# Side-chain replacements in a minibinder against a Bacillus protein

The target is a gamma-butyrobetaine hydroxylase-like N-terminal domain-containing protein from Bacillus. The site comprises several strands and their neighboring loops, with both hydrophobic and charged side chains exposed.

Target sequence: MFTVFDIGPWVIEADAAETRKQHEKPWDDRCDCANCRNFSEAMNLLPAEKTRLFTQFGIRPSVCHDVGEIGKENGLHHYAGSYPIVGRLGEGWPKSHIEKAGDIRFSFSLPSTRFFIPKDFPDPIIHLDFSLLLPWVLEEDAD

The 70-residue minibinder meets the site with two helices.

Starting sequence: QEKEEKRDLLIFAFLRFLRRVRALFKYFSSSAEDKKNPKEFKAAFRKLVEGVYELLREFINSFREIFRRQ

All structures and binding outcomes in this document are predicted computationally, not measured. Each trial modifies the reference, meaning the best design so far. Replaced residues always belong to the binder, and their contact partners to the target.

## 1. E54A/L55I

On helix 2, Glu54 grazes target Ser112 and Thr113, and Leu55 rests against target Phe116. The calculation disfavors the pair, and it is dropped. No reliable pose emerges. Beta-branched isoleucine may fit Phe116 less well, although the two effects cannot be separated.

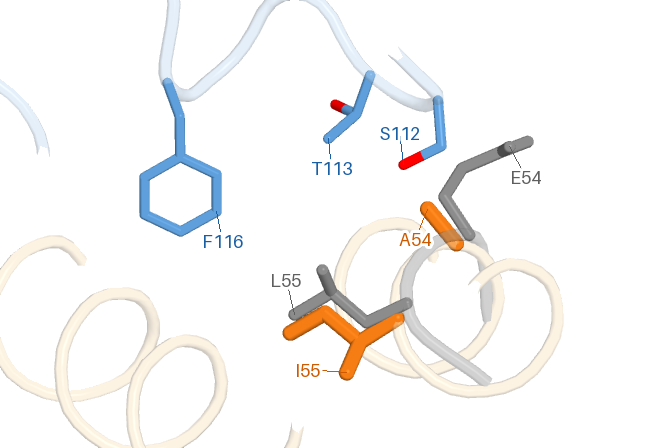
E54A/L55I overlaid on the reference pose, with old side chains in gray, new ones in orange and target Ser112, Thr113 and Phe116 in blue. Only one of the repeated predictions is pictured each time, with dashes for its possible hydrogen bonds; the description keeps to bonds found in a majority of the models.

## 2. R19F

Arg19, on helix 1, forms a salt bridge with target Asp66, hydrogen-bonds to the backbone of Asp66 and Ala80, and lies along Val67, Gly68, Ala80 and Gly81. Phenylalanine is disfavored and is not kept. The variant cannot be placed with confidence; a rigid ring may fit poorly where a flexible chain follows the strands.

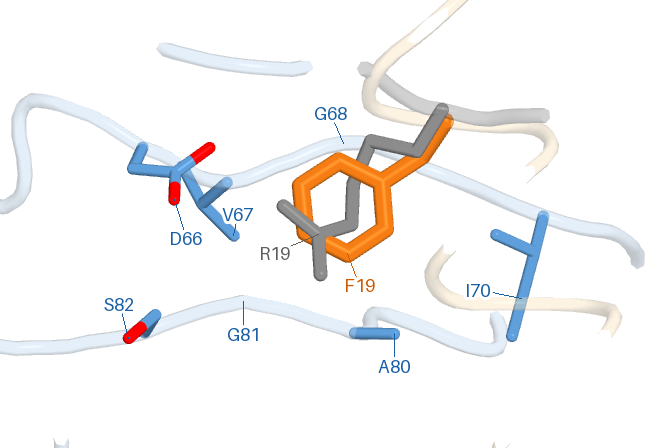
R19F beside target Asp66, Val67, Gly68 and Ala80.

## 3. E5H/L24W

On helix 1, Glu5 has no lasting target contact, while Leu24 meets target Phe115. This variant is disfavored by the calculation, so the reference stands. Its pose is uncertain. Tryptophan may be too large beside Phe115, though the histidine could also contribute.

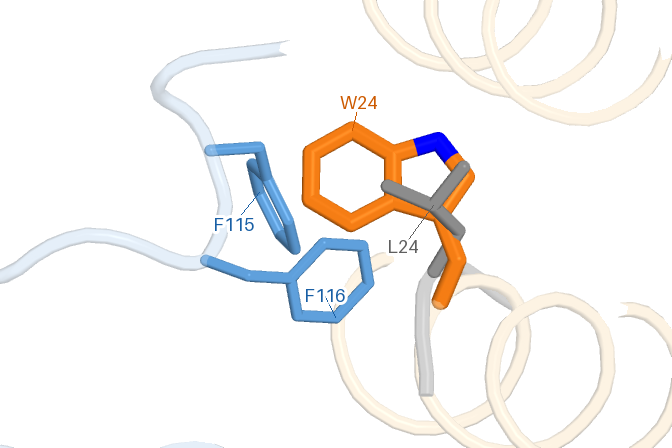
L24W overlaid on the reference pose, near target Phe115 and Phe116.

## 4. R16I/Y27D

Arg16 lies against target Asp129 in a salt bridge, and Tyr27, further along helix 1, contacts target Phe115. The calculation is about indifferent to the pair, and the reference is retained. Without a dependable pose, contacts cannot explain why replacing two interface residues changes so little.

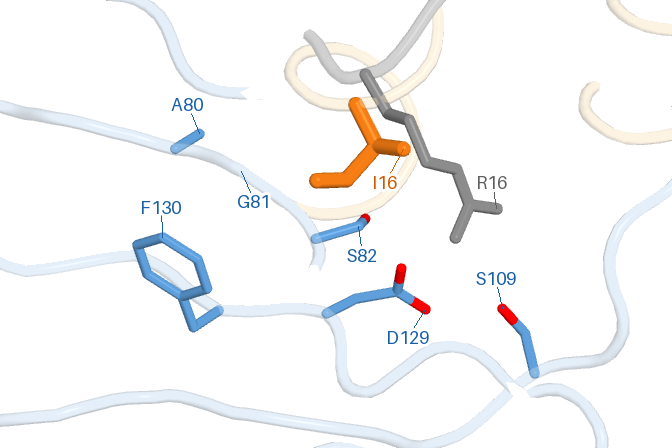
R16I near target Ser82, Ser109 and Asp129.

## 5. F12Y/A23D

On helix 1, Phe12 sits against target Ile98, Asp129 and Phe130, and Ala23 against target Phe116. The combination is disfavored and discarded. No trustworthy pose results. Both replacements add polarity beside hydrophobic groups, so either could carry a cost for shedding water.

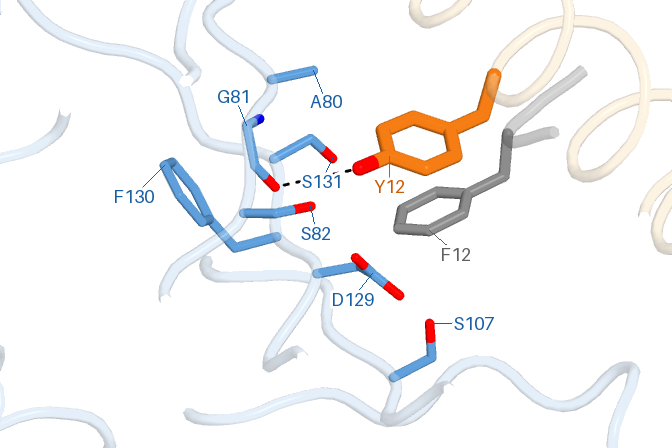
F12Y among target Ser107, Asp129, Phe130 and Ser131.

## 6. E54K

This replacement reverses the charge of Glu54, which only brushes target Ser112 and Thr113. The calculation disfavors lysine, and glutamate stays. The pose is unresolved, and such marginal contacts do not explain the result.

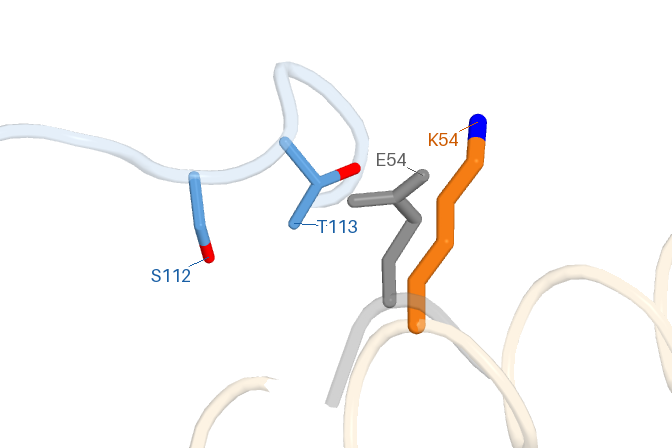
E54K next to target Ser112 and Thr113.

## 7. L9F/L55A

Leu9, on helix 1, lies against target loop residues Ser96, His97 and Ile98, while Leu55 contacts target Phe116. The pair is disfavored, leaving the reference unchanged. The binder has no well-defined placement. Crowding at position 9 or lost hydrophobic surface at position 55 could be responsible.

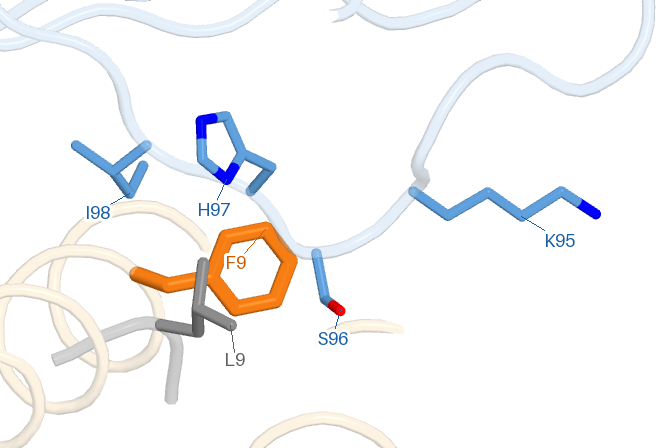
L9F beside the target loop from Lys95 to Ile98.

## 8. L15S

Leu15, on helix 1, contacts Ile70 on a target strand. Serine is favored by the calculation and enters the reference. Ser15 only skims target Ile70 and Ala80, but binder Phe12 gains contacts with target Arg105, Phe106 and Ser131. Binder Arg19 loses its hydrogen bond to the Asp66 backbone. The smaller side chain may let the helix settle so that Phe12 fits more closely.

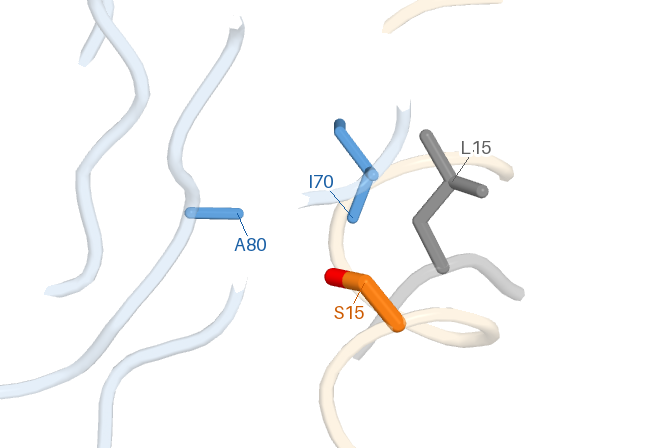
L15S with target Ile70 and Ala80.

## 9. I66H

Binder Ile66, late in helix 2, lightly touches target Ser96. Histidine is disfavored and is not adopted. No reliable pose is obtained. The faint contact offers little explanation, though a polar ring might disturb packing between the binder's helices.

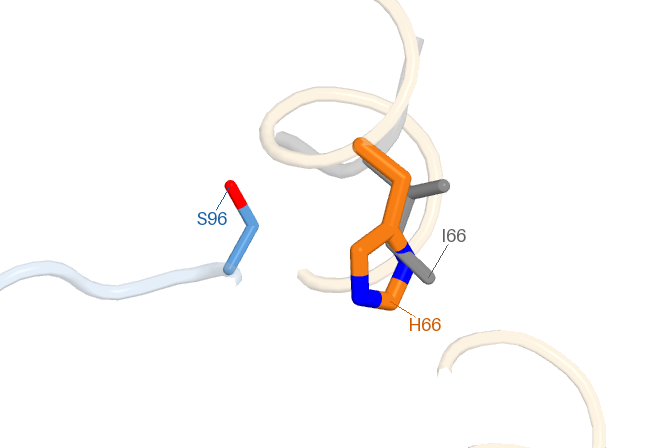
I66H near target Ser96.

## 10. E5K

In the current reference, Glu5 grazes target Ser96, His97 and Ile98. The charge reversal is neither favored nor disfavored, so Glu5 remains. Lys5 makes no persistent target contact, while binder Ser15 gains packing against target Ile70. Position 5 appears too peripheral for its charge to matter much.

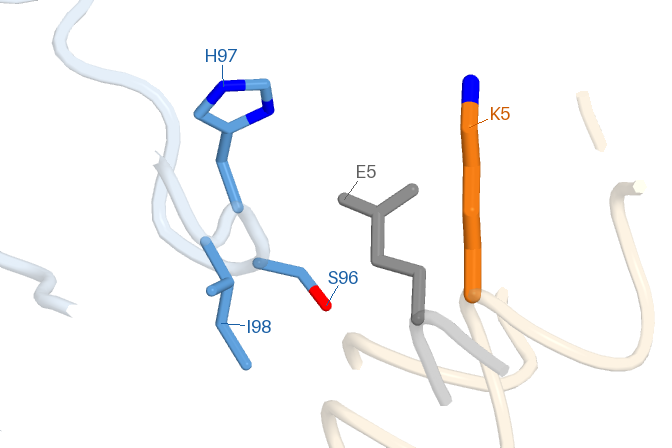
E5K alongside target Ser96, His97 and Ile98.

## 11. L18R/G51N

Neither Leu18 on helix 1 nor Gly51 on helix 2 has a steady target contact. The calculation favors the pair, and both are carried forward. Asn51 hydrogen-bonds to target Thr113, while Arg18 still lacks a regular partner. Binder Phe12 loses packing with Ser107 and Ser131, and binder Glu54 with Thr113. The new bond is a plausible cause, but replacing glycine may also steady the helix, and Arg18 may contribute.

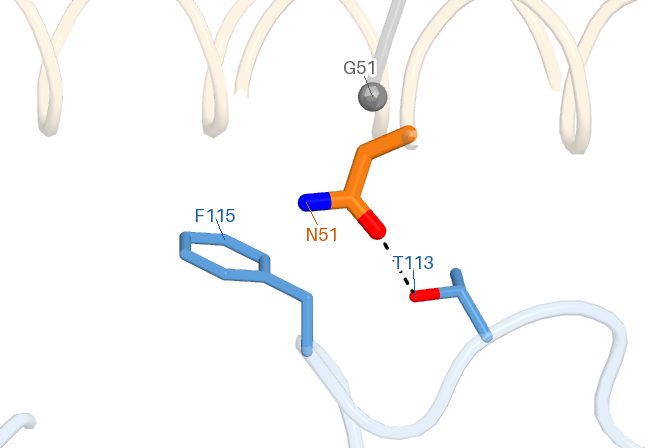
G51N with target Thr113 and Phe115.

## 12. F12W/R20I

Phe12 contacts target Ile98, Phe106, Asp129 and Phe130. Arg20, also on helix 1, lies against target Asp66 and Phe116, with a salt bridge to Asp66 and a hydrogen bond to Ser82. The pair is strongly disfavored and is dropped. The pose is uncertain. Isoleucine cannot supply arginine's polar interactions, and tryptophan may crowd the strands.

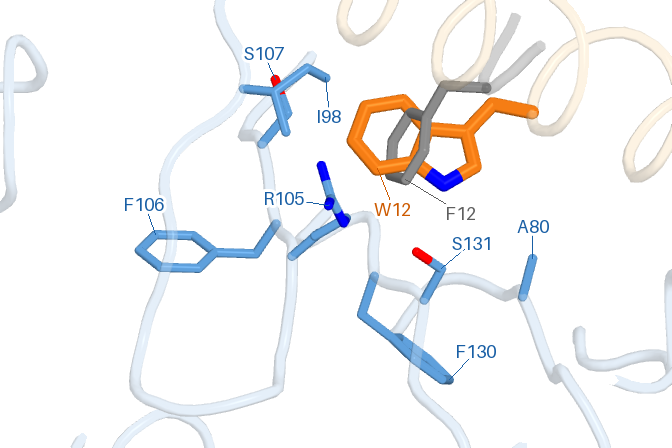
F12W among target Ile98, Phe106, Ser107 and Phe130.

## 13. A23E/E65L

Ala23 touches target Phe116, and Glu65, on helix 2, rests against target Lys95. The calculation strongly disfavors this variant, and the reference holds. Both new residues keep the same partners, so contacts alone do not explain the result. A carboxylate against Phe116 may be costly, as may the loss of negative charge near Lys95.

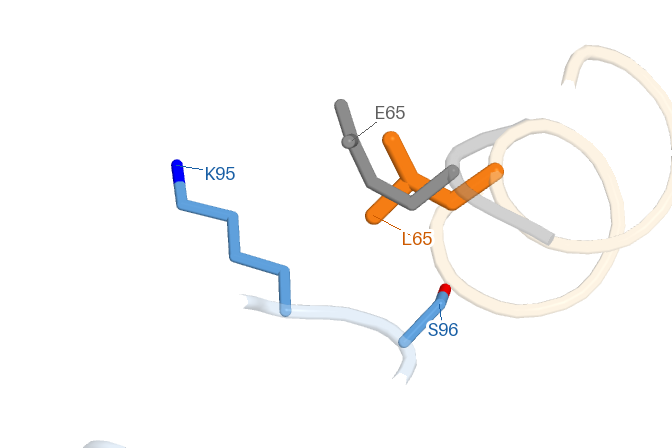
E65L beside target Lys95 and Ser96.

## 14. R20M

Here Arg20, which engages target Asp66, Ser82 and Phe116, is replaced alone. Methionine is strongly disfavored, and arginine is retained. No dependable pose is found. Because methionine is also long and flexible, the result suggests that this position needs arginine's charged, hydrogen-bonding tip. Its loss could also account for trial 12.

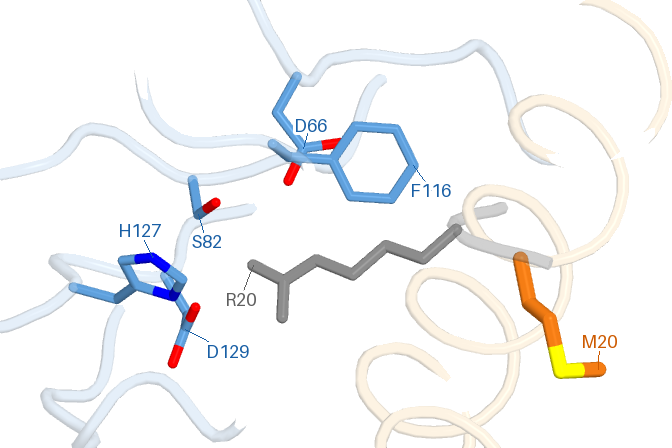
R20M with target Asp66, Ser82, Phe116 and Asp129.

## 15. A23L/L24I

Ala23 contacts target Phe116, and Leu24 contacts both Phe115 and Phe116. Favored by the calculation, the pair joins the reference. Leu23 reaches target Asp66 as well as Phe116, and Ile24 keeps both rings. Binder Phe12 regains Ser107, and binder Arg19 picks up Gly68 and its bond to the Asp66 backbone, while binder Asp8 loses its salt bridge to Arg105. Fuller hydrophobic packing around Phe116 is a likely reason, though neither replacement is isolated.

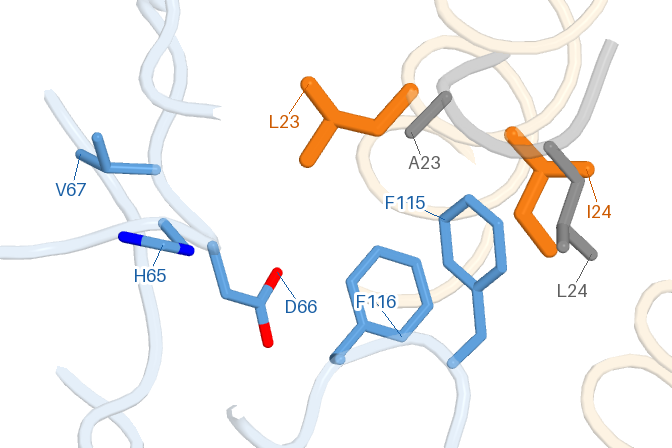
A23L/L24I near target Asp66, Phe115 and Phe116.

## 16. D8E/E54A

Asp8, on helix 1, now only brushes target Ile98 and Arg105, as Glu54 does Ser112 and Thr113. The calculation favors the combination, which becomes the reference. Glu8 lies against Ile98 and restores the salt bridge to Arg105, while Ala54 remains marginal. Glutamate's extra methylene probably provides useful reach, although alanine may also help by stabilizing helix 2.

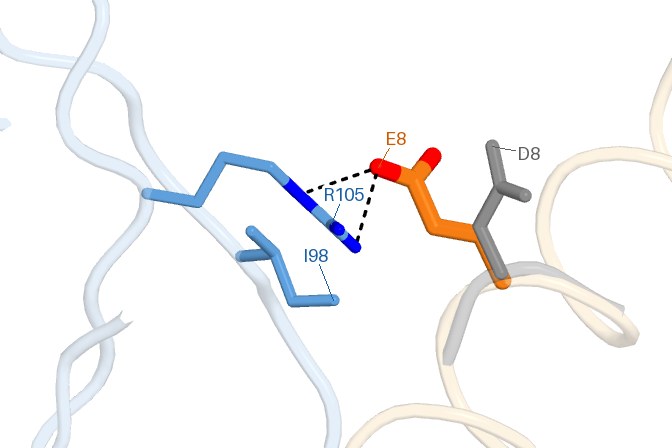
D8E with target Ile98 and Arg105.

## 17. R19M

Arg19 spans target Asp66 to Gly68, Ala80 and Gly81, with its salt bridge and backbone hydrogen bonds in place. Methionine is about neutral in the calculation and is not carried forward. Met19 still lies along Asp66, Val67 and Gly68. Binder Arg16 gains packing with Asp129 and binder Arg18 bonds to the Ile70 backbone, while binder Arg20 loses a salt bridge to Asp129. Flexible packing and these adjustments may offset the lost polar bonds.

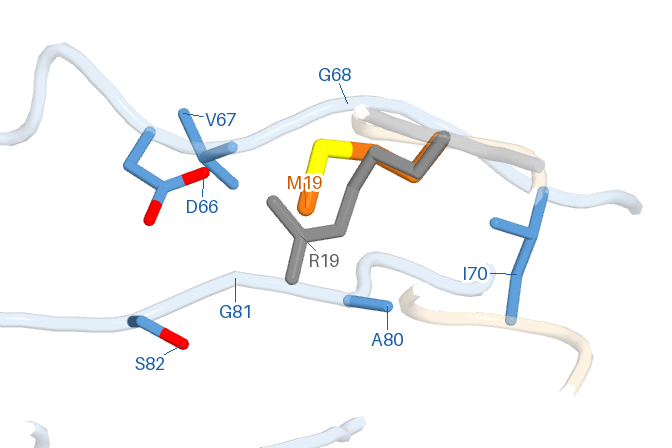
R19M beside target Asp66, Val67, Gly68 and Ile70.

## 18. R20M/E58D

Arg20 forms salt bridges with target Asp66 and Asp129 and also engages Ser82 and Phe116. Glu58, on helix 2, touches and hydrogen-bonds to target Ser112. The pair is strongly disfavored and discarded. Asp58 keeps the hydrogen bond, but Met20 has no stable contact and the pose shifts. Binder Leu23 gains Phe115 and Leu55 gains Thr113, whereas binder Leu9 loses His97 and Arg19 loses Gly68 and the Asp66 backbone bond. Given trial 14, losing Arg20 probably suffices to explain the outcome.

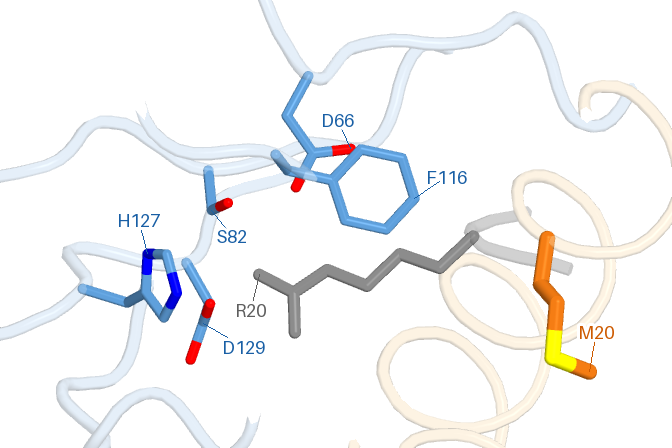
R20M among target Asp66, Ser82, His127 and Asp129.

## 19. R19M/S62K

Arg19 holds its contacts around target Asp66 and Ala80, while Ser62, on helix 2, has no steady partner. The calculation shows no clear preference, and the reference stays. Met19 contacts target Asp66, Val67, Gly68 and Ile70, and Lys62 just reaches target Lys95 and Ser109. Binder Arg16 gains a hydrogen bond to Ser82 and packing with Asp129, as binder Arg20 loses its Asp129 salt bridge. The resemblance to trial 17 suggests that Lys62 adds little.

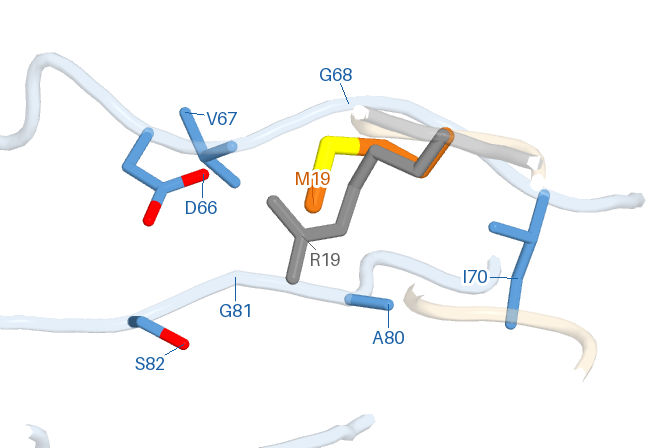
R19M with target Asp66, Gly68, Ile70 and Ala80.

## The resulting design and the target's preferences

The best design comes from trial 16 and carries D8E/L15S/L18R/A23L/L24I/G51N/E54A. The calculation strongly favors it over the start and predicts its interface with confidence.

Final sequence: QEKEEKRELLIFAFSRFRRRVRLIFKYFSSSAEDKKNPKEFKAAFRKLVENVYALLREFINSFREIFRRQ

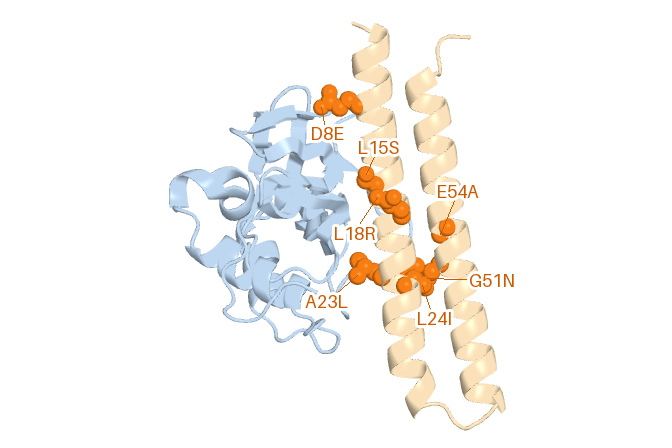
The final complex, with the target in pale blue, the binder in pale orange and side chains that differ from the start as orange spheres.

The predictions most clearly favor arginine at binder position 20, where it engages target Asp66, Asp129 and Ser82. Its neighbors are more tolerant: position 19 accepts flexible arginine or methionine, and Arg16 and Tyr27 can be replaced together in the starting design with little computed change.

On one side of this polar center, the favored design covers target Phe115 and Phe116 with medium-sized aliphatic residues at binder positions 23, 24 and 55. Binder Asn51 and Glu58 hydrogen-bond to nearby target Thr113 and Ser112. On the other side, binder Leu9 and Phe12 meet target Ile98, Glu8 pairs with target Arg105, and Glu65 lies against target Lys95. Facing target Ile70, a small serine is preferred to leucine at position 15.

The predictions argue against a nonpolar residue at binder position 20, phenylalanine at 19, lysine at 54 and histidine at 66. Less firmly, because the evidence comes from paired replacements, they also discourage acidic residues at 23, larger aromatic side chains at 9, 12 and 24, and alanine or isoleucine at 55.